Target, a HIT family protein from Longimicrobium sp.: MSRWGDPEEWARLVTSEGCPICTGGGPTHIIAELEVSWLTMGDDPGPLPGSCALFLRRHAVELHELEPDEGCAYMRDIQRVSRAVKEATGAVKMNYEIHGNTIPHLHTHFFPRYPGDAFEGRPIDPRQPPHTTVITGHAALKRRIISALQGY

Starting design, a 71-residue minibinder: MTPEEEIEEFLKGEATYESMEKIARRFVKKGITLKKIEKIIKKLEKKYPKDPDKIEKLRALFRFIYYYILD

Backbone model:
């Protein structure tokens, strides 16, 4: 059931006072601070190596709530991340998702795509449980992404 | 039941989409933060360091909760 299935809960979540990101002092696993955003990348690589998430620092829910200058800054941050991640991972394509159905604080997911990856030909579902999680090279990949961001 | 006790109980069964969604939903409804959930998961990974089945379940559960919260 979606979070808006409880209207009082949803009304709370869309405010900065009810937002777990804002009240928690930001998202976990911040690896870089960009112009208007925090880039996060956890310790679990998931099914698509290099997956990460970019959070707007100011509390906003919808893209259209951003003033033009802020919206352009957020897009610049997305462009920097996309380039850095694609170069660091060697991905054949980047996928981008903006949802906010559970935590409405504006954030953008980056999913690097690879030939034969877990979701080839179908929608990404990062919740899908894997049989085995091998985290070889994940820390090095995170460092490469951080380094690449400094070049852009 | 505490969040840690719920996860311990989960480890006794299978890691299915349904079982993980139930836990994710309850944790979010109780206001348990992703930061606290991660801390519990890491604690339990250290409690069962030589149990690859439990380690895999813990990682799968955390990934599910992470993307459930950030959906």
């Amino acid at each position: 059931m979606s979070r808006w299935g409880d209207p009082e809960e949803w009304a709370r979540l869309v405010t900065s006072e009810g937002c777990p990101i804002c009240t928690g002092g930001g998202p976990t696993h911040i690896i870089a601070e960009l112009e208007v955003s925090w880039l996060t990348m956890g310790d679990d690589p998931g099914p698509l190596p290099g997956s990460c998430a970019l959070f707007l620092r100011r509390h906003a829910v919808e893209l259209h709530e951003l003033e033009p200058d802020e919206g352009c800054a957020y897009m610049r941050d997305i462009q920097r991340v996309s380039r850095a991640v694609k170069e660091a991972t060697g991905a054949v394509k980047m996928n981008y998702e903006i949802h906010g159905n559970t935590i409405p604080h504006l954030h953008t997911h980056f999913f690097p795509r690879y030939p034969g990856d877990a979701f080839e030909g179908r929608p990404i579902d990062p919740r899908q449980p894997p049989h085995t999680t091998v985290i070889t090279g994940h820390a090095a990949l995170k460092r490469r992404i951080i380094s690449a961001l400094q070049g852009y | 039941m505490t969040p840690e006790e719920e996860i311990e109980e989960f480890l006794k069964g299978e890691a299915t989409y349904e079982s993980m969604e139930k836990i994710a939903r309850r944790f979010v409804k109780k206001g348990i933060t992703l930061k606290k959930i991660e801390k519990i998961i890491k604690k339990l990974e250290k409690k069962y360091p030589k149990d690859p089945d439990k380690i895999e379940k813990l990682r799968a559960l955390f990934r599910f909760i992470y993307y459930y919260i950030l959906d």

The site is a patch of target strands bordered by loops. The binder's helix 4 lays Tyr67 and Leu70 against the strands, and its terminal Asp71 makes backbone hydrogen bonds with the target loop Gly100 to Thr102. Binder helices 2 and 3 meet the surrounding loops. All structures and binding effects here are computed rather than measured, and may be mistaken.

Do the swaps p.Lys42Ile and p.Arg63Tyr make this a better binder in the model?

Prediction: No, a far worse one. Lys42 in helix 3 and Arg63 in helix 4 form salt bridges with target Asp43 and Asp44, respectively. The candidate has no reliable pose. Removing both positive charges beside an acidic loop may be costly, but neither swap is tested alone. The starting sequence remains the working design.

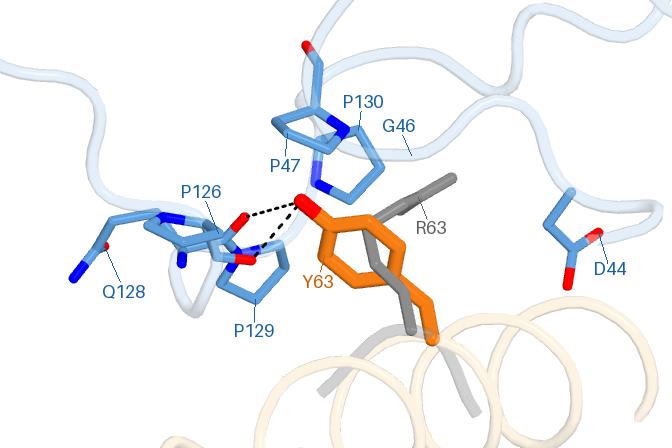
The p.Arg63Tyr swap near target Asp44, Gly46 and Pro130, with the old side chain gray, the new one orange and target residues blue. Here and below, any dashes link polar atoms that lie close in one sampled model; some don't hold up in repeat predictions, and the text doesn't count them.

Is a candidate with p.Lys35Leu and p.Arg63Phe predicted to improve on the working design?

Prediction: No, it is a large step backward. Lys35 in helix 3 rests against target Thr28, and Arg63 lies against Gly46 as well as pairing with Asp44. Hydrophobic replacements may suit these polar surroundings poorly, though the candidate cannot be placed well enough to tell. Both swaps are dropped.

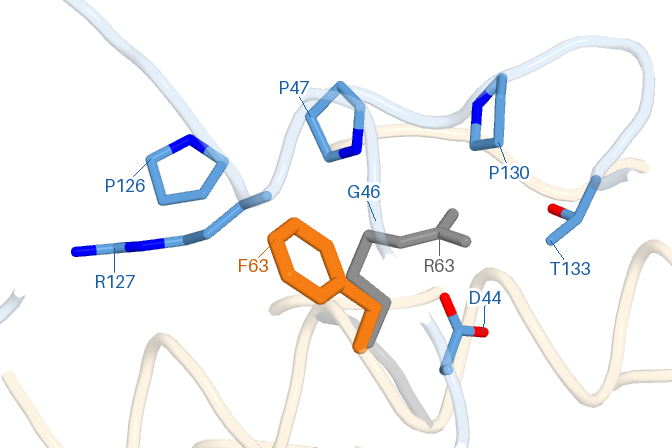
The p.Arg63Phe swap, laid onto the earlier pose, near target Asp44, Gly46 and Pro47.

What would you expect from p.Ala15Tyr together with p.Tyr67Lys?

Prediction: Expect much weaker binding. Ala15, in a binder loop, only grazes target Pro129, whereas Tyr67 nestles against His109, Phe111 and Pro126. Putting a charge among those rings is a plausible cause, but the pairing and an uncertain pose leave that unproven. Neither swap is kept.

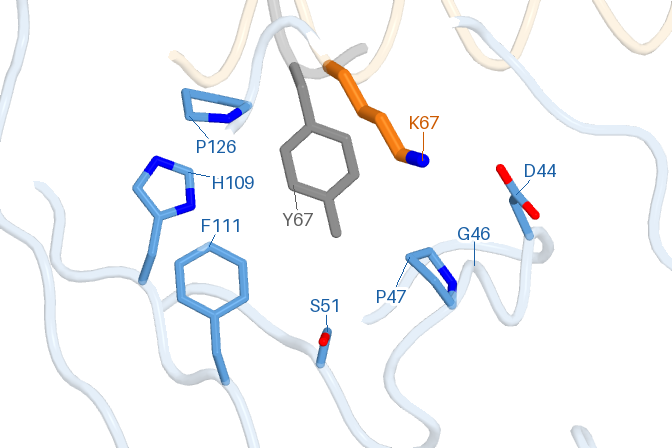
The p.Tyr67Lys swap beside target His109, Phe111 and Pro126.

Which direction does predicted binding move with p.Tyr66Leu?

Prediction: Downward. Tyr66 in helix 4 makes only glancing contact with target Thr40, yet with leucine the binder has no dependable placement. So light a contact does not explain the loss. The ring might help support the binder's own helix, and it stays.

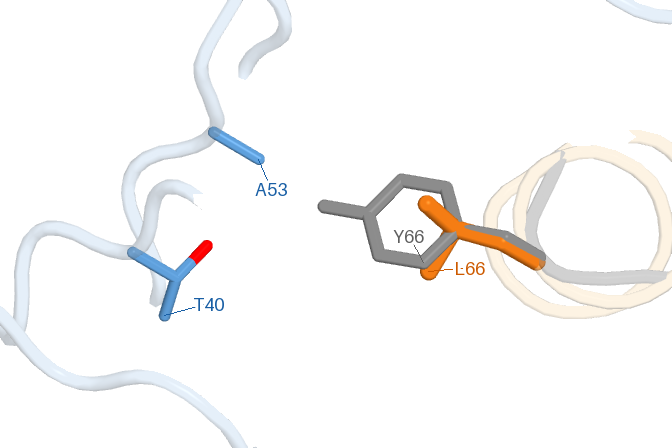
The p.Tyr66Leu swap near target Thr40 and Ala53.

What's the verdict on p.Tyr67Gln?

Prediction: Unfavourable, with weaker binding expected. This time position 67 changes alone, and the pose becomes uncertain. Glutamine can form hydrogen bonds but lacks the broad, flat face that tyrosine offers target His109, Phe111 and Pro126. That suggests aromatic packing matters here, and Tyr67 is retained.

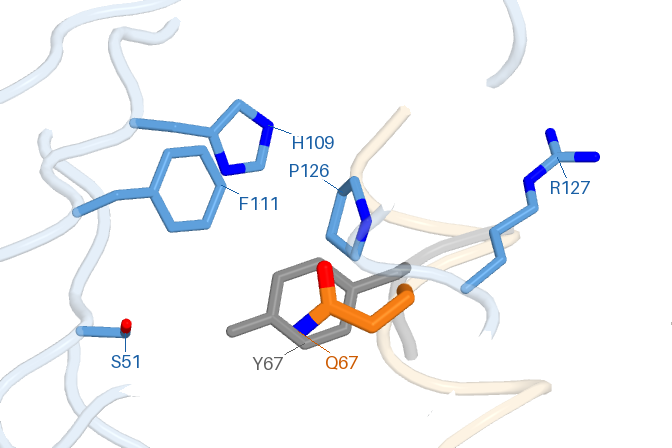
The p.Tyr67Gln swap with target Ser51, His109, Phe111 and Pro126.

Would a candidate with p.Glu38His and p.Phe64Leu be expected to bind more weakly than the working design, or more strongly?

Prediction: Much more weakly, most likely. Glu38 in helix 3 hydrogen bonds to target His29 but sits near the like-charged Asp43, while Phe64 in helix 4 leans on target Arg127. No trustworthy pose emerges. Any relief of repulsion seems outweighed by disturbing one or both sets of contacts, and the pair is discarded.

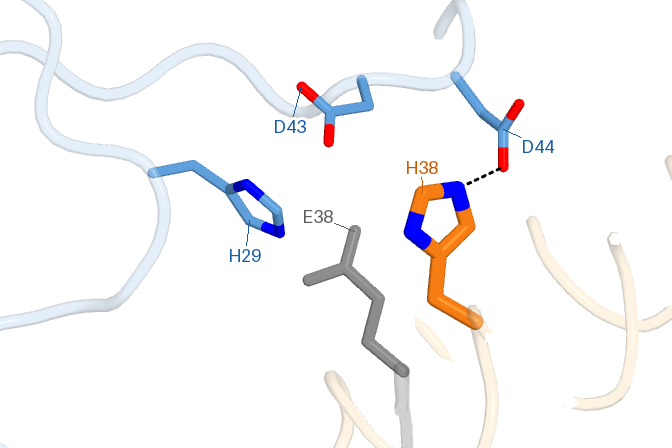
The p.Glu38His swap near target His29, Asp43 and Asp44.

Do p.Met20Gln and p.Phe64Glu make this a better binder in the model?

Prediction: No, a worse one. Met20 in helix 2 covers target Pro129, and Phe64 lies along Arg127. Glutamate could in principle pair with that arginine, but the complex is too uncertain to show it. Losing nonpolar surface at either position may be responsible. The working design stands.

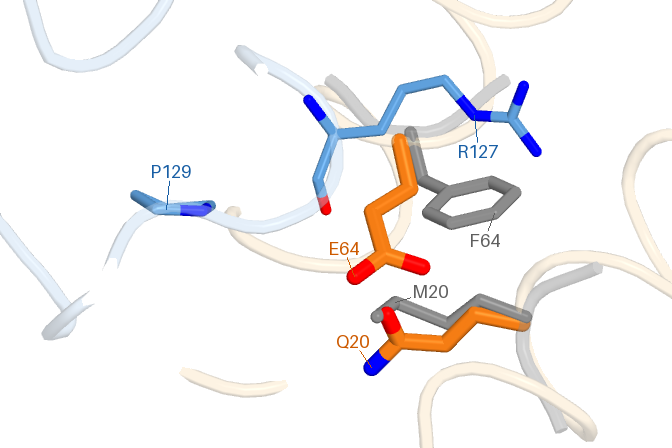
The p.Phe64Glu and p.Met20Gln swaps with target Arg127 and Pro129.

Is the p.Pro49Glu candidate predicted to be an improvement?

Prediction: No, it is roughly equal. Position 49 lies in a binder loop, where neither proline nor glutamate keeps a lasting contact with the target. That probably explains why the extra charge and flexibility matter little. Pro49 stays.

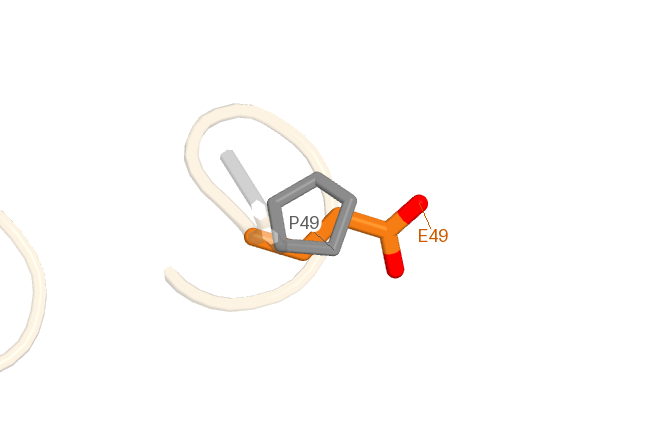
The p.Pro49Glu swap, with no target residue near enough to draw.

What would you expect if p.Glu56Ala were applied?

Prediction: Expect roughly unchanged binding. Glu56 in helix 4 skims target His131 and Thr132, while alanine settles against Thr133. Binder Lys35 gains a hydrogen bond to the backbone of target Gly26, and binder Arg59 and Phe62 reach target Ile135 and His29, respectively. However, Leu70 loses its packing against target His109. The changes may cancel, and the swap is not adopted.

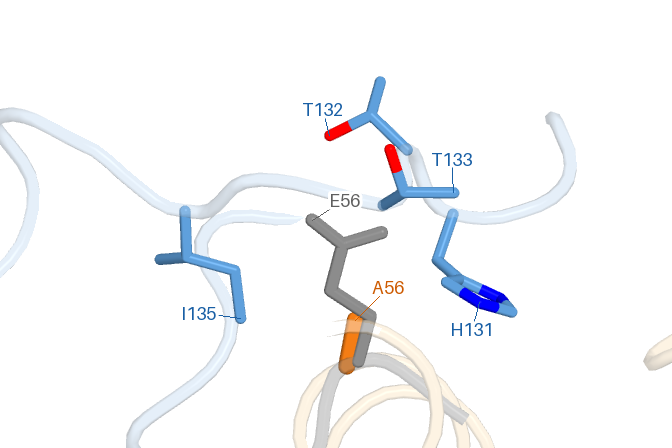
The p.Glu56Ala swap near target His131, Thr132 and Thr133, with the old binder laid onto the new pose.

Which way does predicted binding move with p.Tyr68Ser?

Prediction: Upward. Position 68 in helix 4 hydrogen bonds to target Thr102 through its backbone, and serine preserves that bond. The gains appear in helix 2: binder Arg25 and Val28 now touch target Met1, and the Val28 backbone bonds to target Arg3. Removing the bulky ring may give the target's N-terminus room to approach. Ser68 joins the working design.

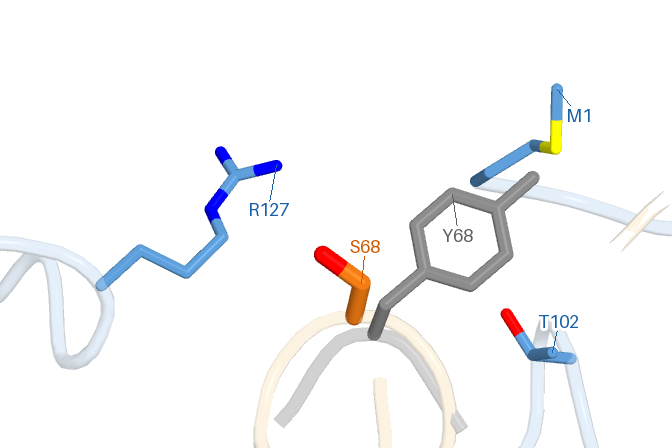
The p.Tyr68Ser swap among target Met1, Thr102 and Arg127.

What's the verdict on p.Arg63Gln?

Prediction: Favourable, as modelled binding improves. In the current working design, Arg63 merely brushes target Pro130 and no longer shows its salt bridge. Glutamine fits against target Gly46, Pro47 and Pro130 and hydrogen bonds to the backbone of Pro126 and Gln128. A shorter, neutral amide seems well suited to this space between loops.

Elsewhere, binder Arg59 meets target Ile135 and binder Phe62 meets target Asp44. There are possible costs too: binder Glu45 approaches the like-charged Asp44, and binder Tyr17 loses its hydrogen bond to target Asp125. Gln63 is carried forward with Ser68.

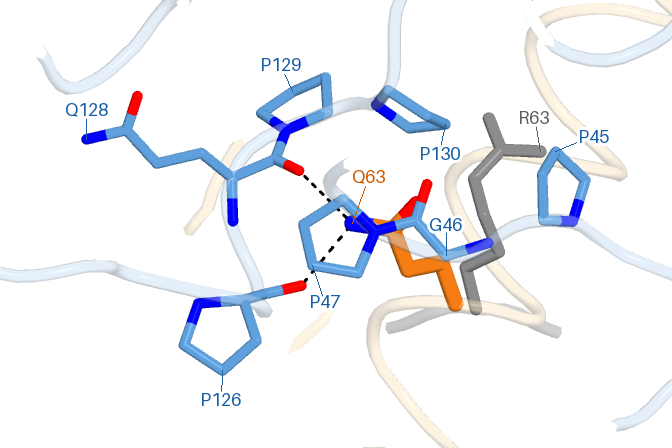
The p.Arg63Gln swap with target Gly46, Pro47, Pro126, Gln128 and Pro130.

Would the p.Arg59Tyr candidate be expected to bind more weakly or more strongly?

Prediction: More weakly, most likely. Arg59 in helix 4 rests on target Ile135. Tyrosine instead touches Asp44, Pro45 and Pro130 and bonds to the Gly46 backbone. Binder Phe62 loses its contact with target Asp44, although Glu45 also leaves that like charge. These contacts do not clearly explain the decline, but a positive side chain may be preferable near the acidic loop. Arg59 remains.

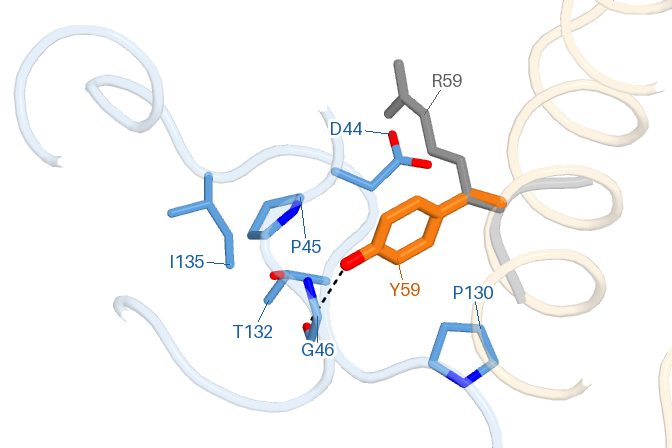
The p.Arg59Tyr swap near target Asp44, Pro45, Gly46, Pro130 and Ile135.

Does p.Ser68His make this a better binder in the model?

Prediction: No, a worse one. In the working design, Ser68 touches target Met1 and hydrogen bonds to Arg127, besides its backbone bond to Thr102. Histidine keeps only the backbone bond. Binder Val28 and Asp71 also lose contacts with target Met1, and Arg59 leaves target Ile135. Like tyrosine, histidine may crowd the target's N-terminus, and serine is kept.

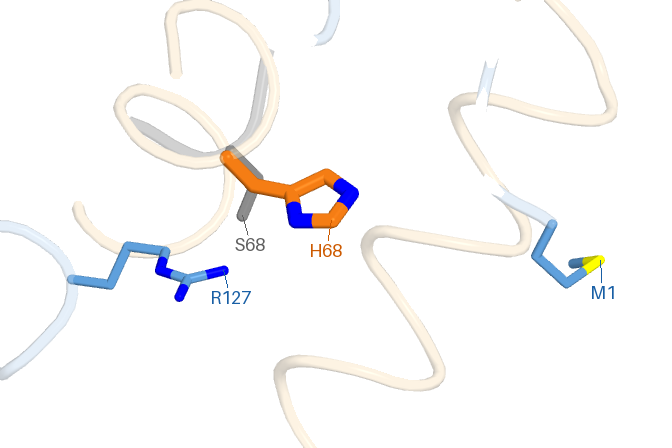
The p.Ser68His swap beside target Met1 and Arg127.

Is a candidate with p.Lys35Ser and p.Gln63Glu predicted to improve on the working design?

Prediction: No, it is a major step backward, with no credible pose. Lys35 now has only marginal contact with target Thr28, whereas Gln63 bonds to the target backbone at Pro126 and Gln128. Glutamate has a similar shape but cannot donate hydrogen bonds, and it brings negative charge near target Asp44. It is the likelier cause, though not isolated, and both swaps are dropped.

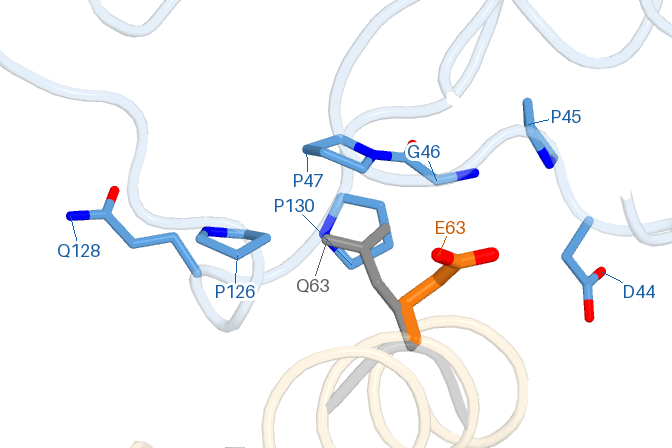
The p.Gln63Glu swap, laid onto the earlier pose, near target Asp44, Pro126 and Gln128.

What would you expect from p.Phe62Tyr with p.Leu70Lys?

Prediction: Expect far weaker binding. In helix 4, Phe62 lies against target Asp44, while Leu70 packs against Phe55 and His109 and bonds through its backbone to His107 and His109. The candidate's placement is unresolved. Burying a lysine against those rings would probably be costly, although the added hydroxyl at position 62 may contribute. Neither swap is adopted.

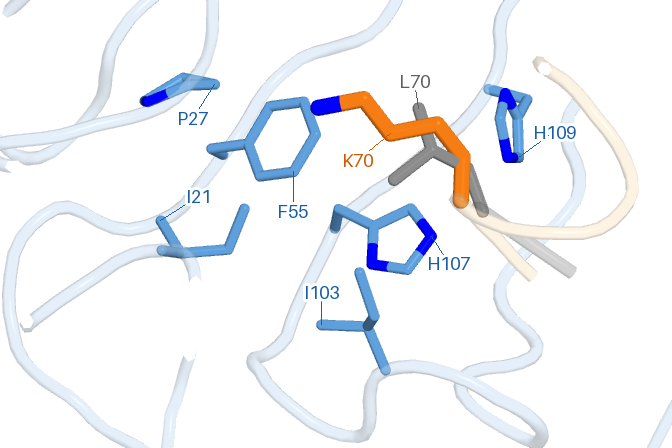
The p.Leu70Lys swap, laid onto the earlier pose, among target Phe55, Ile103, His107 and His109.

Which direction does predicted binding move with p.Val28Ile and p.Ala60Gln?

Prediction: Upward. Ile28 keeps valine's contacts with target Met1, Arg3 and Thr102, and its backbone bonds to Arg3. In helix 4, Ala60 sits against target Pro129, whereas Gln60 only grazes Pro130. Binder Glu21 gains contact with target Met1, while Asp71 loses its bond to that residue's backbone. The slightly larger isoleucine may fill its space better, but the credit cannot be divided. Both swaps enter the working design.

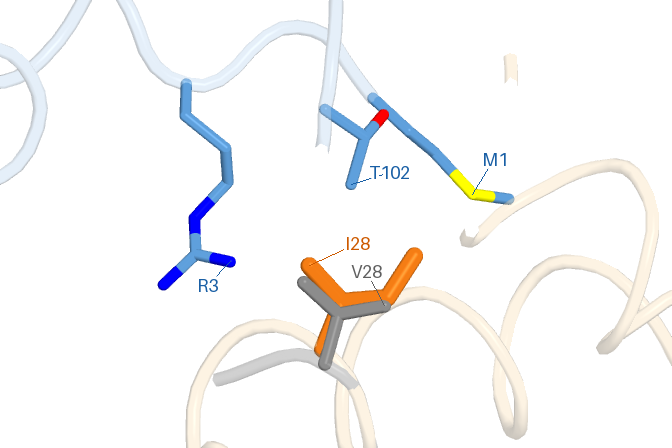
The p.Val28Ile swap with target Met1, Arg3 and Thr102.

What's the verdict on p.Ala24Met with p.Glu56Gln?

Prediction: Strongly unfavourable, with much weaker binding expected. Met24 in helix 2 touches target Met1, as alanine does. Gln56 rests on target Thr133, where glutamate only skims His131 to Thr133, and Gln60 gains contact with target Pro129. However, binder Glu21 loses target Met1, and Ile28 loses its packing against Arg3 and Thr102. The longer side chain at position 24 may push helix 2 out of place, though it is not tested alone. Both swaps are discarded.

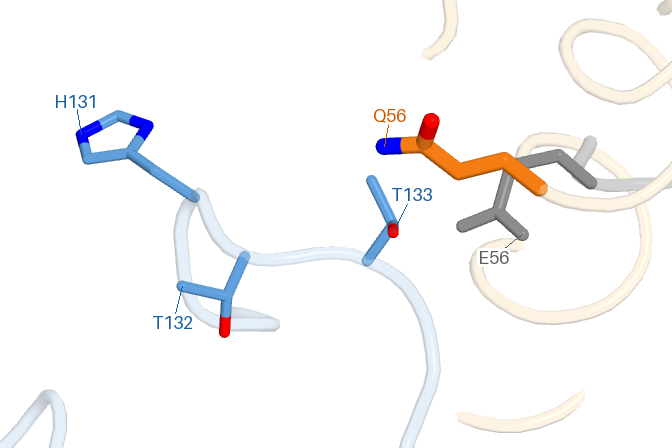
The p.Glu56Gln swap near target His131, Thr132 and Thr133.

The best design overall carries p.Val28Ile, p.Ala60Gln, p.Arg63Gln and p.Tyr68Ser. It is predicted to bind far better than the start, and its interface is modelled with confidence.

Final sequence: MTPEEEIEEFLKGEATYESMEKIARRFIKKGITLKKIEKIIKKLEKKYPKDPDKIEKLRQLFQFIYYSILD

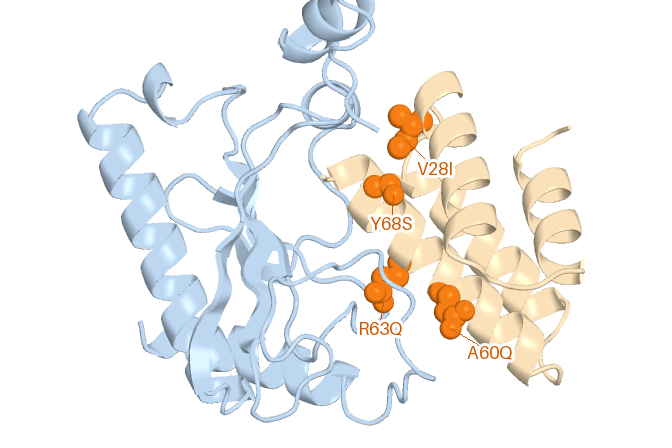
The whole final complex, with the target pale blue, the binder pale orange and side chains that differ from the start as orange spheres.

For this target, the predictions favour a binder anchored by the end of helix 4. That means an aromatic residue at 67 against target His109, Phe111 and Pro126, a hydrophobic leucine at 70 against Phe55 and His109, and Asp71 pairing its backbone with the Gly100 to Thr102 loop. Single swaps support glutamine at 63, whose amide bonds to the target backbone, and a small serine at 68 beside target Met1 and Arg127. They also favour keeping Tyr66 and Arg59.

Paired swaps give less direct support for Ile28 with Gln60, a small Ala24, nonpolar Met20 and Phe64 against target Pro129 and Arg127, and charged Glu38 and Lys42 facing target His29 and Asp43. The predictions argue against a ring at 68, tyrosine at 59 and loss of the ring at 66 or 67. More tentatively, they discourage aromatic or acidic residues at 63, a charge at 70 and extra bulk at 24.